# Fitting a helical minibinder to a PAS domain-containing protein

How can a binder cover a surface that mixes nonpolar side chains, charges of both signs and exposed backbone? Burying nonpolar groups is usually favorable, but polar groups that lose their water need new partners. A site spanning helices, strands and loops on a PAS domain-containing protein from Tepidicaulis poses this problem.

Target sequence: MPTSDKPALSGPFSNRPTSEVTTSSLLELPVARHAPGHPLFGKLYALWLRLEGTPPAWDAFSPQTAGDTMAHIFVFQFEPETGRYLIPLMGSELQRYIGADFSNHYLDEIFPAGNLAGTIMRLEQCRKTGQAFLTQKKMCWAEGQKIVFNSLFLPFAGEESGVTAMVLAAVDFGNPIVPCAYEPAPAYGSSSLSQ

Starting binder: MKLKEYLKKFKEQLEKFKNAKPEDFLEVAIEFEKLLNEYQEEVEKLPNSPEDKEELKEIKKVLQEIEKVRFEFIDAYREYKKEEYKKKKK

Predicted complex (target, then binder):
């Protein structure tokens, strides 16, 4: 009952209105160059690379082996009958940072308009190619607050070998991989790993 | 590439999105993101001059328009994917 007074699908970055969020930049980064040394992405990328298949089977992925990294991930499940992405899993650190639990919602129900089309494009690239992607994105609010985050997208097959059904997306807030012109907003508990 | 050239290219991308069919969405979106990546790398090198401020402002407006048009495409693209799936099952 403590959350019953809030909108069911509140904005993903605390209580900021979604109409005020704009994407100010997006960089696609070479995965093989940047993921292996990254404290979050390196472990996930190595686990993904060791599995057989292009893309590897979701059932071969071990959350136990992935360990603490699971707190920092979304899982997106493609639903062919509707053409939509469901979010069956959202890690606890993402929930804490965003201030909302998107589990068991469709992507198009809860992602802000300024971020939705780009996210769908990346998921579709993953689904159609079976390849991993790494991005750095800057988002701004009208008050000038900026959020920089990196995302690693790892595709997985479902029941049909070679056909992507799931995309694991790990998100790292406030720790840009490459230098950026914007200073990131301070985040509680953020790592001091960026240079 | 100069900021005026990027403005021109982003305006061309906007027109591509406005005229795209749903089946072309991914191709057009990938082309746009490659241009955006290129632009972001160049803008990080720019000195903070008043002349560039107006061009950067105009580019931001075009990017916001592109994002609006991409958002308006989501439903049409979803329907396209559903129809592609139905064709595979026949």
């Amino acid at each position: 009952m403590p959350t019953s007074d809030k909108p069911a699908l509140s904005g993903p970055f605390s209580n900021r209105p979604t109409s005020e969020v704009t994407t100010s930049s997006l960089l696609e980064l070479p995965v093989a160059r940047h993921a292996p040394g990254h404290p979050l992405f390196g472990k996930l990328y190595a686990l993904w690379l060791r599995l057989e298949g292009t893309p590897p089977a979701w059932d071969a992925f071990s959350p136990q082996t992935a360990g603490d990294t699971m707190a920092h991930i979304f899982v997106f499940q493609f639903e062919p009958e509707t053409g939509r992405y469901l979010i069956p899993l959202m890690g606890s650190e993402l929930q804490r940072y965003i201030g909302a639990d998107f589990s068991n919602h469709y992507l198009d129900e809860i992602f802000p308009a300024g971020n939705l089309a780009g996210t769908i494009m990346r998921l579709e690239q993953c689904r159609k190619t079976g390849q991993a992607f790494l991005t750095q994105k800057k988002m701004c609010w009208a008050e000038g607050q900026k959020i920089v985050f990196n995302s690693l997208f790892l595709p997985f097959a479902g029941e049909e070998s070679g056909v992507t059904a799931m995309v694991l997306a790990a998100v790292d807030f406030g720790n840009p991989i490459v230098p950026c012109a914007y200073e990131p907003a301070p985040a509680y508990g953020s790592s001091s790993l960026s240079q | 590439m100069k900021l005026k050239e990027y403005l021109k290219k982003f305006k061309e991308q906007l027109e591509k999105f406005k005229n795209a069919k749903p089946e072309d969405f991914l191709e057009v979106a990938i082309e746009f993101e490659k241009l955006l990546n290129e632009y972001q790398e160049e803008v990080e090198k720019l000195p903070n001059s008043p002349e560039d401020k107006e061009e950067l402002k105009e580019i931001k407006k075009v990017l916001q328009e592109i994002e609006k048009v991409r958002f308006e495409f989501i439903d049409a693209y979803r329907e396209y994917k559903k129809e592609e799936y139905k064709k595979k099952k026949k």

All structures and binding effects here are predicted by computation, with nothing measured experimentally.

The 90-residue binder meets the target with its second helix, where positions 26 to 44 lie, and its third, which includes positions 67 to 85. Each design makes substitutions in the incumbent, the best binder so far, and is compared with it. Residues belong to the binder unless identified as the target's.

## Serine in place of Ala29

This substitution gives a predicted gain, and the design becomes the incumbent. Serine adds a hydroxyl while staying small, but both side chains rest against target Met121, so the contacts leave the gain unexplained.

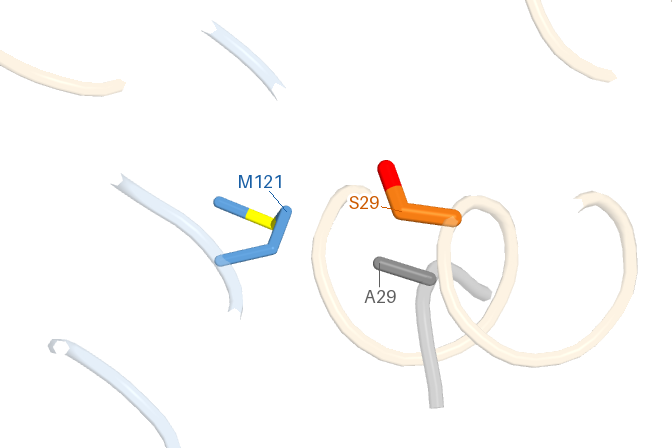
Serine (new, orange) in place of Ala29 (old, gray), beside Met121 (target, blue). The close-ups each come from a single predicted structure, whose polar contacts are dashed; some don't hold up in repeat predictions, and the text doesn't count them.

## Asparagine in place of Glu33

The predicted loss is large. Glu33 lies against target Leu26, and with asparagine the binder cannot be placed reliably. Glutamate's reach, its charge or both may be needed here.

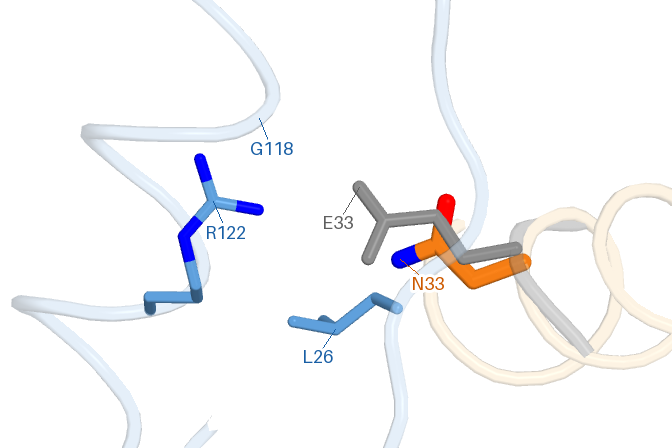
Asparagine in place of Glu33, overlaid on the earlier pose, with target Leu26, Gly118 and Arg122.

## Alanine in place of Glu44 and Lys81, tyrosine in place of Arg70

This design is expected to be a much weaker binder. Tyr70 keeps arginine's contact with target Ala117, but the alanines remove salt bridges from Glu44 to target Lys138 and from Lys81 to target Glu124. Lys81's hydrogen bond to the backbone of target Gly83 also disappears, and the binder shifts. The lost polar links are a plausible cause.

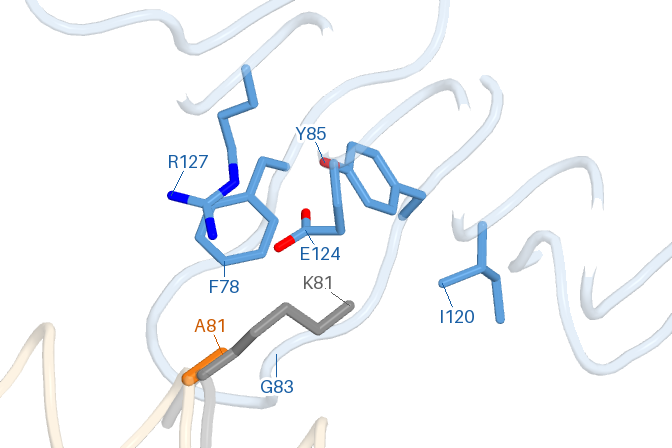
Alanine in place of Lys81, near target Phe78, Gly83 and Glu124.

## Tyrosine in place of Glu67

The substitution is predicted to be very harmful. Glu67 only grazes target Gly114 and Ala117, yet replacing it leaves no dependable binding arrangement. Such faint contacts do not explain the result.

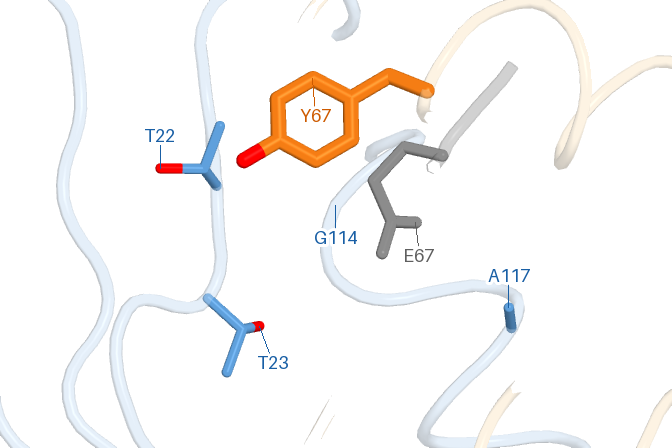
Tyrosine in place of Glu67, with target Thr22, Thr23, Gly114 and Ala117.

## Glutamate in place of Leu26, leucine in place of Phe32, isoleucine in place of Arg70

A large predicted loss follows. Binder Leu26 nestles against target Met121 and Gln125, whereas glutamate hydrogen-bonds to that glutamine and pairs with target Lys128 as the binder shifts. Position 32 still has no steady contact, and position 70 still meets target Ala117. The new polar links may not repay the lost cover over the methionine.

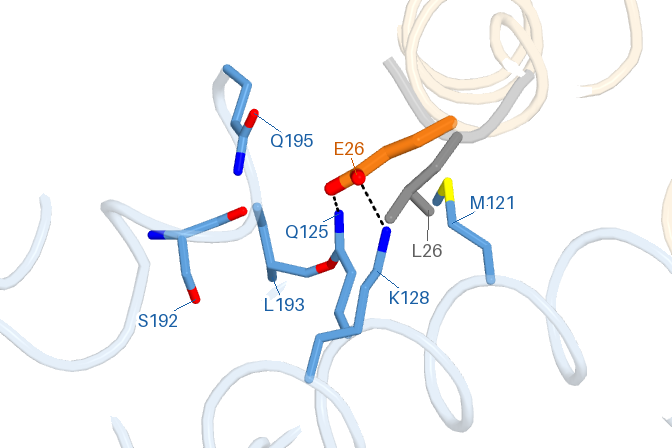
Glutamate in place of binder Leu26, near target Met121, Gln125 and Lys128.

## Glutamate in place of Ser29, isoleucine in place of Asn37, glycine in place of Lys82

Much weaker binding is expected. The original residues touch target Met121, Leu27 and the Glu81–Thr82 loop segment, respectively, and the variant has no trustworthy pose. Crowding at 29, a lost amide at 37 or glycine's tendency to loosen helices could each contribute.

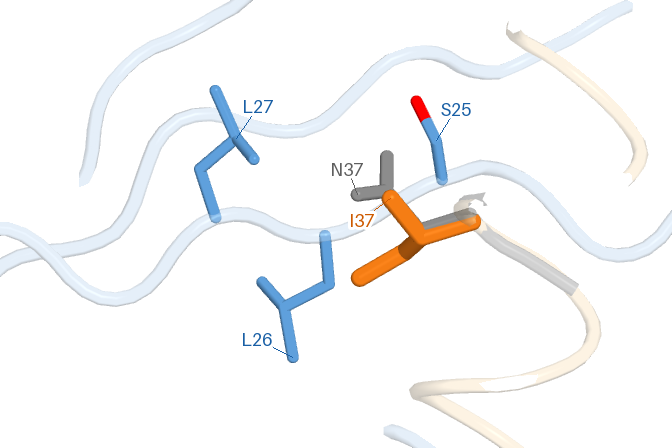
Isoleucine in place of Asn37, overlaid on the earlier pose, with target Ser25, Leu26 and Leu27.

## Threonine in place of Glu33, tyrosine in place of Leu36, alanine in place of Lys81

Together these are predicted to be very harmful. Side chains that reach target Leu26 and Glu124 are shortened, while Leu36, which just brushes target Ser24, grows bulkier. No reliable complex emerges, and the individual effects cannot be separated.

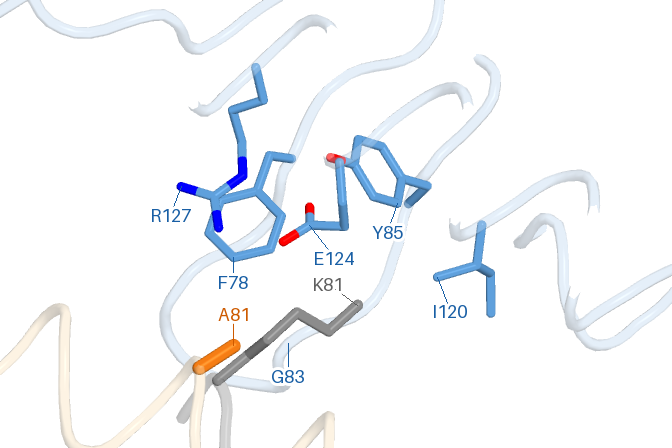
Alanine in place of Lys81, with target Phe78, Gly83, Glu124 and Arg127.

## Valine in place of Tyr77, tyrosine in place of Arg78, asparagine in place of Tyr85

The outcome is a large predicted loss. In the incumbent, Tyr77 hydrogen-bonds to target Glu124, Tyr85 covers target Pro80 and Glu81, and Arg78 pairs with target Asp108. Removing arginine could ease repulsion from target Arg84, but any relief appears outweighed, and the binder's placement becomes uncertain.

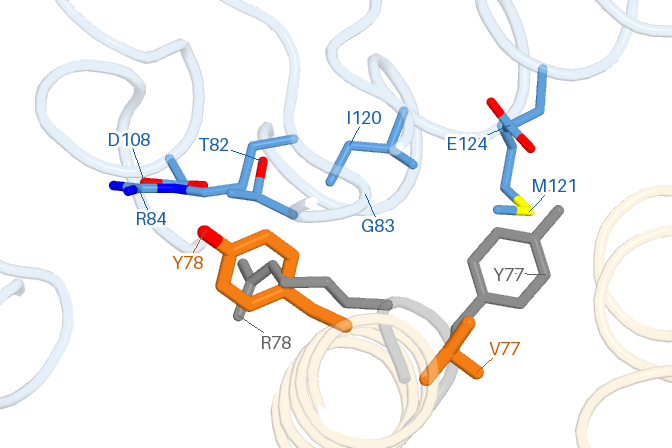
Tyrosine in place of Arg78 and valine in place of Tyr77, overlaid on the earlier pose, with target Arg84, Asp108 and Glu124.

## Glutamate in place of Gln40 and Phe71, tyrosine in place of Glu67

This design is expected to be a stronger binder, and all three substitutions carry forward. Where Gln40 simply touches target Ser25, Glu40 hydrogen-bonds to it and forms a salt bridge with target Lys138. With the binder shifted, Tyr67 lies against target Thr23 and bonds to the backbone of target Ser24.

Phe71 leans on target Ala113 and Leu116, while Glu71 hydrogen-bonds to the backbone of target Leu116 and Ala117. These begin a helix, where free backbone NH groups suit a carboxylate. Since Tyr67 alone is predicted to be very harmful, its effect seems to depend on its companions.

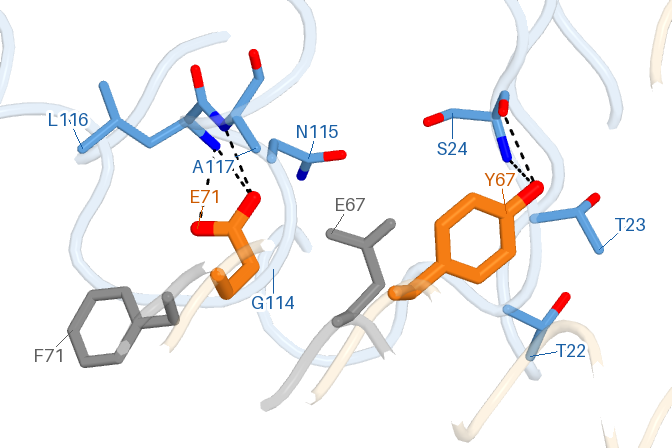
Glutamate in place of Phe71 and tyrosine in place of Glu67, with target Thr23, Ser24, Leu116 and Ala117.

## Glutamine in place of Glu33, phenylalanine in place of Glu71, asparagine in place of Tyr77

The combination brings a large predicted loss, with no convincing pose. Phenylalanine cannot reproduce Glu71's hydrogen bonds. The other substitutions put at risk Glu33's newly gained bond to the backbone of target Leu26 and Tyr77's bond to target Glu124.

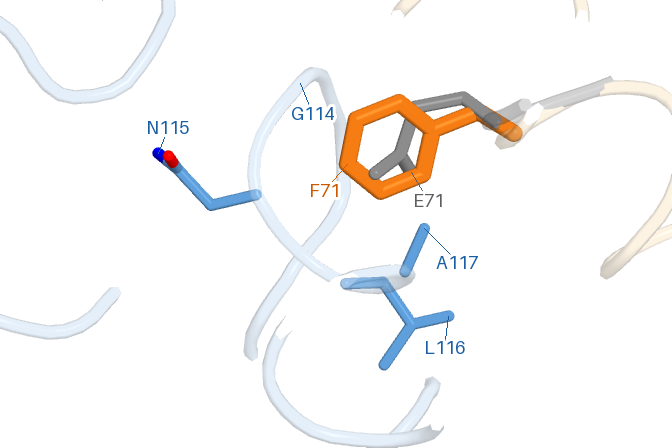
Phenylalanine in place of Glu71, overlaid on the earlier pose, with target Gly114 through Ala117.

## Alanine in place of Ile74

This is predicted to be very harmful. Ile74 fits against target Ala117 and Ile120, whereas alanine meets target Ala113 in a different binding arrangement. In this incumbent, isoleucine's bulk may help seat the third helix.

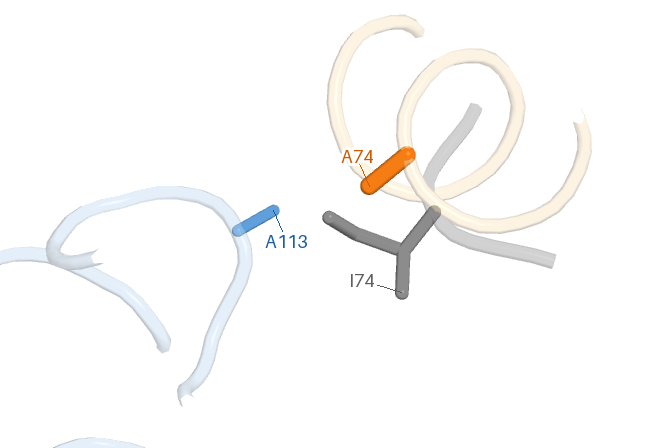
Alanine in place of Ile74 near target Ala113, with the old binder overlaid on the new pose.

## Glutamine in place of Glu40, phenylalanine in place of Tyr67, asparagine in place of Tyr85

A weaker binder is expected. It docks differently, with Gln40 against target Thr23, Phe67 against target Ser19, Val21 and Thr22, and Asn85 bonded to target Arg84. These contacts apparently do not make up for Glu40's links to target Ser25 and Lys138, Tyr67's backbone bond and Tyr85's loop packing.

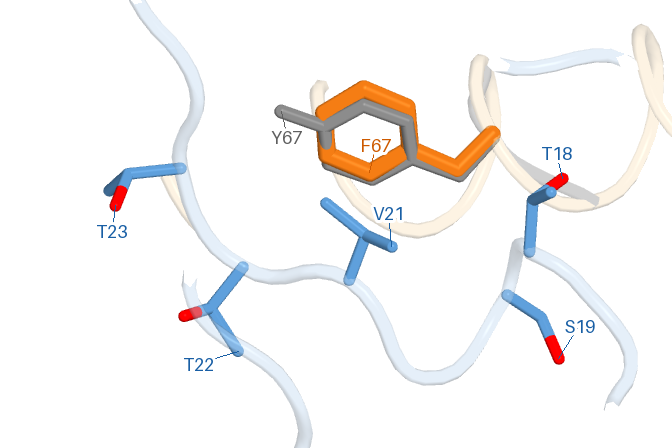
Phenylalanine in place of Tyr67 near target Ser19, Val21 and Thr22, with the old binder overlaid on the new pose.

## Proline in place of Ser29, alanine in place of Glu40, methionine in place of Lys82

Here the predicted loss is large. Position 29 slides from target Met121 to target Ala117, Ala40 touches target Ser25 without glutamate's polar links, and position 82 leaves target Thr82. Proline may also distort the second helix, where Glu33 loses its bond to the target backbone.

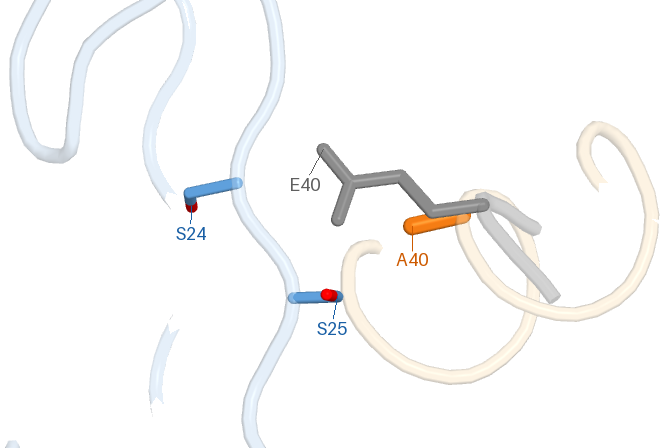
Alanine in place of Glu40 near target Ser24 and Ser25, with the old binder overlaid on the new pose.

## Asparagine in place of Glu33, in the present incumbent

The substitution is again predicted to be very harmful, leaving the pose unresolved. Glu33 now bonds to the backbone of target Leu26 while lying against target Met121. A shorter, neutral side chain probably cannot do both.

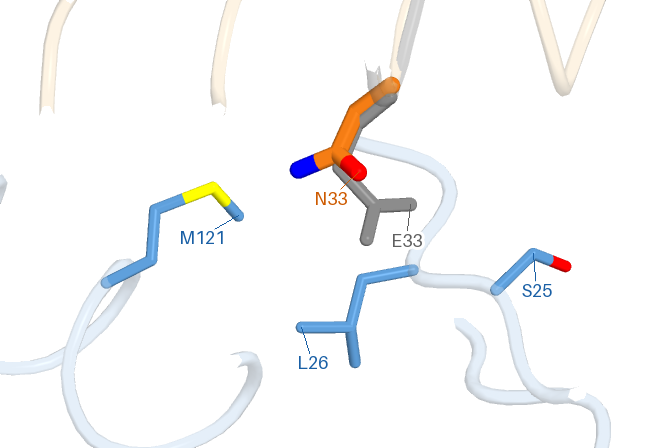
Asparagine in place of Glu33, overlaid on the earlier pose, with target Ser25, Leu26 and Met121.

## Alanine in place of Ile74, leucine in place of Asp75, methionine in place of Lys81

A predicted gain makes this design the incumbent. Met81 gives up lysine's salt bridge and hydrogen bond but, unlike alanine, keeps its packing against target Phe78, Gly83 and Glu124. Filling this space may matter more than charge.

Ala74 keeps contact with target Ala117 but not target Ile120. Position 75 has no steady contact either way, although leucine generally favors a helix more than aspartate does. One or both companions apparently offset the predicted cost of Ala74 alone.

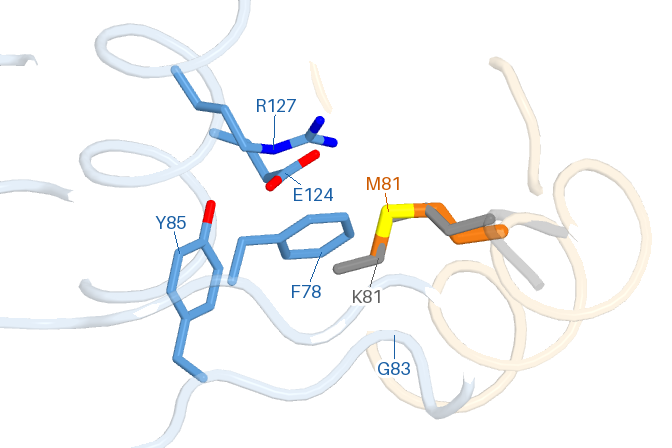
Methionine in place of Lys81, with target Phe78, Gly83 and Glu124.

## Tyrosine in place of Met81, arginine in place of Lys82, valine in place of Tyr85

This design is expected to be a far weaker binder. Tyr81 reaches target Pro80 but loses target Glu124, while Arg82 and Val85 only skim the loop their predecessors rest on. Glu33's bond to the target backbone also vanishes, suggesting that the disturbance spreads across the interface.

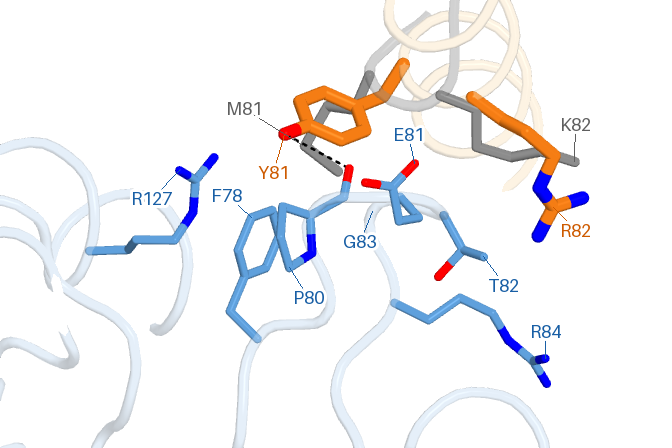
Tyrosine in place of Met81 and arginine in place of Lys82, with target Phe78 and Pro80 through Arg84.

## Arginine in place of Ile30, phenylalanine in place of Glu33, aspartate in place of Asn37

These give a large predicted loss and no dependable pose. Ile30 touches target Gln125, and both Glu33 and Asn37 hydrogen-bond to the backbone of target Leu26. Phenylalanine lacks a polar group and aspartate lacks asparagine's hydrogen-bond donor, so that pairing is probably disrupted.

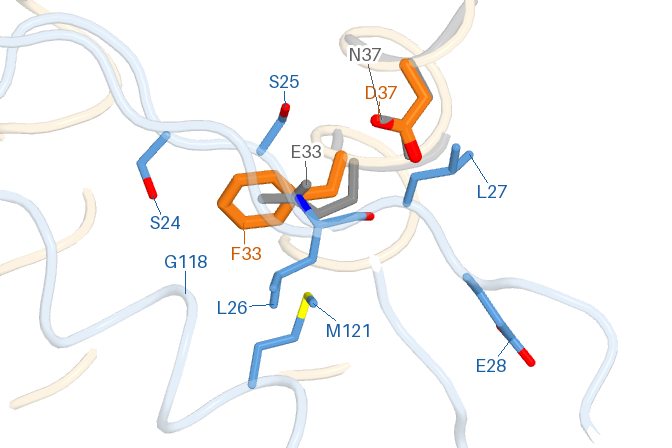
Phenylalanine in place of Glu33 and aspartate in place of Asn37, overlaid on the earlier pose, with target Ser24 through Glu28.

## What this target wants from a binder

The best design carries Ser29, Glu40, Tyr67, Glu71, Ala74, Leu75 and Met81, and is expected to be a much stronger binder than the starting design.

Final sequence: MKLKEYLKKFKEQLEKFKNAKPEDFLEVSIEFEKLLNEYEEEVEKLPNSPEDKEELKEIKKVLQEIYKVREEFALAYREYMKEEYKKKKK

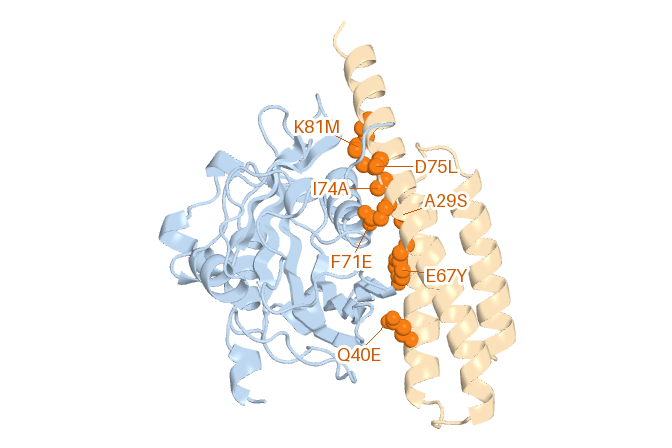
The final complex, with the target pale blue, the binder pale orange and substituted side chains as orange spheres.

The predictions favor side chains that satisfy exposed target backbone: Glu33 and Asn37 at target Leu26, Tyr67 at target Ser24, and Glu71 at target Asn115 through Ala117. The evidence is most direct for Glu33. In the favored design, Glu40 and Glu44 also pair with target Lys138, Arg78 pairs with target Asp108, and Tyr77 bonds to target Glu124 and Lys128.

For packing, the predictions favor nonpolar Phe25 and Leu26 with a small Ser29 around target Met121, a long, flexible side chain at 81, and Tyr85 against target Pro80. They disfavor replacing Glu33, and combinations that put glutamate or proline at 29 or alanine or tyrosine at 81. Tyr67 and Ala74 are each predicted to be harmful when introduced alone, so the predictions support keeping each with its companion substitutions.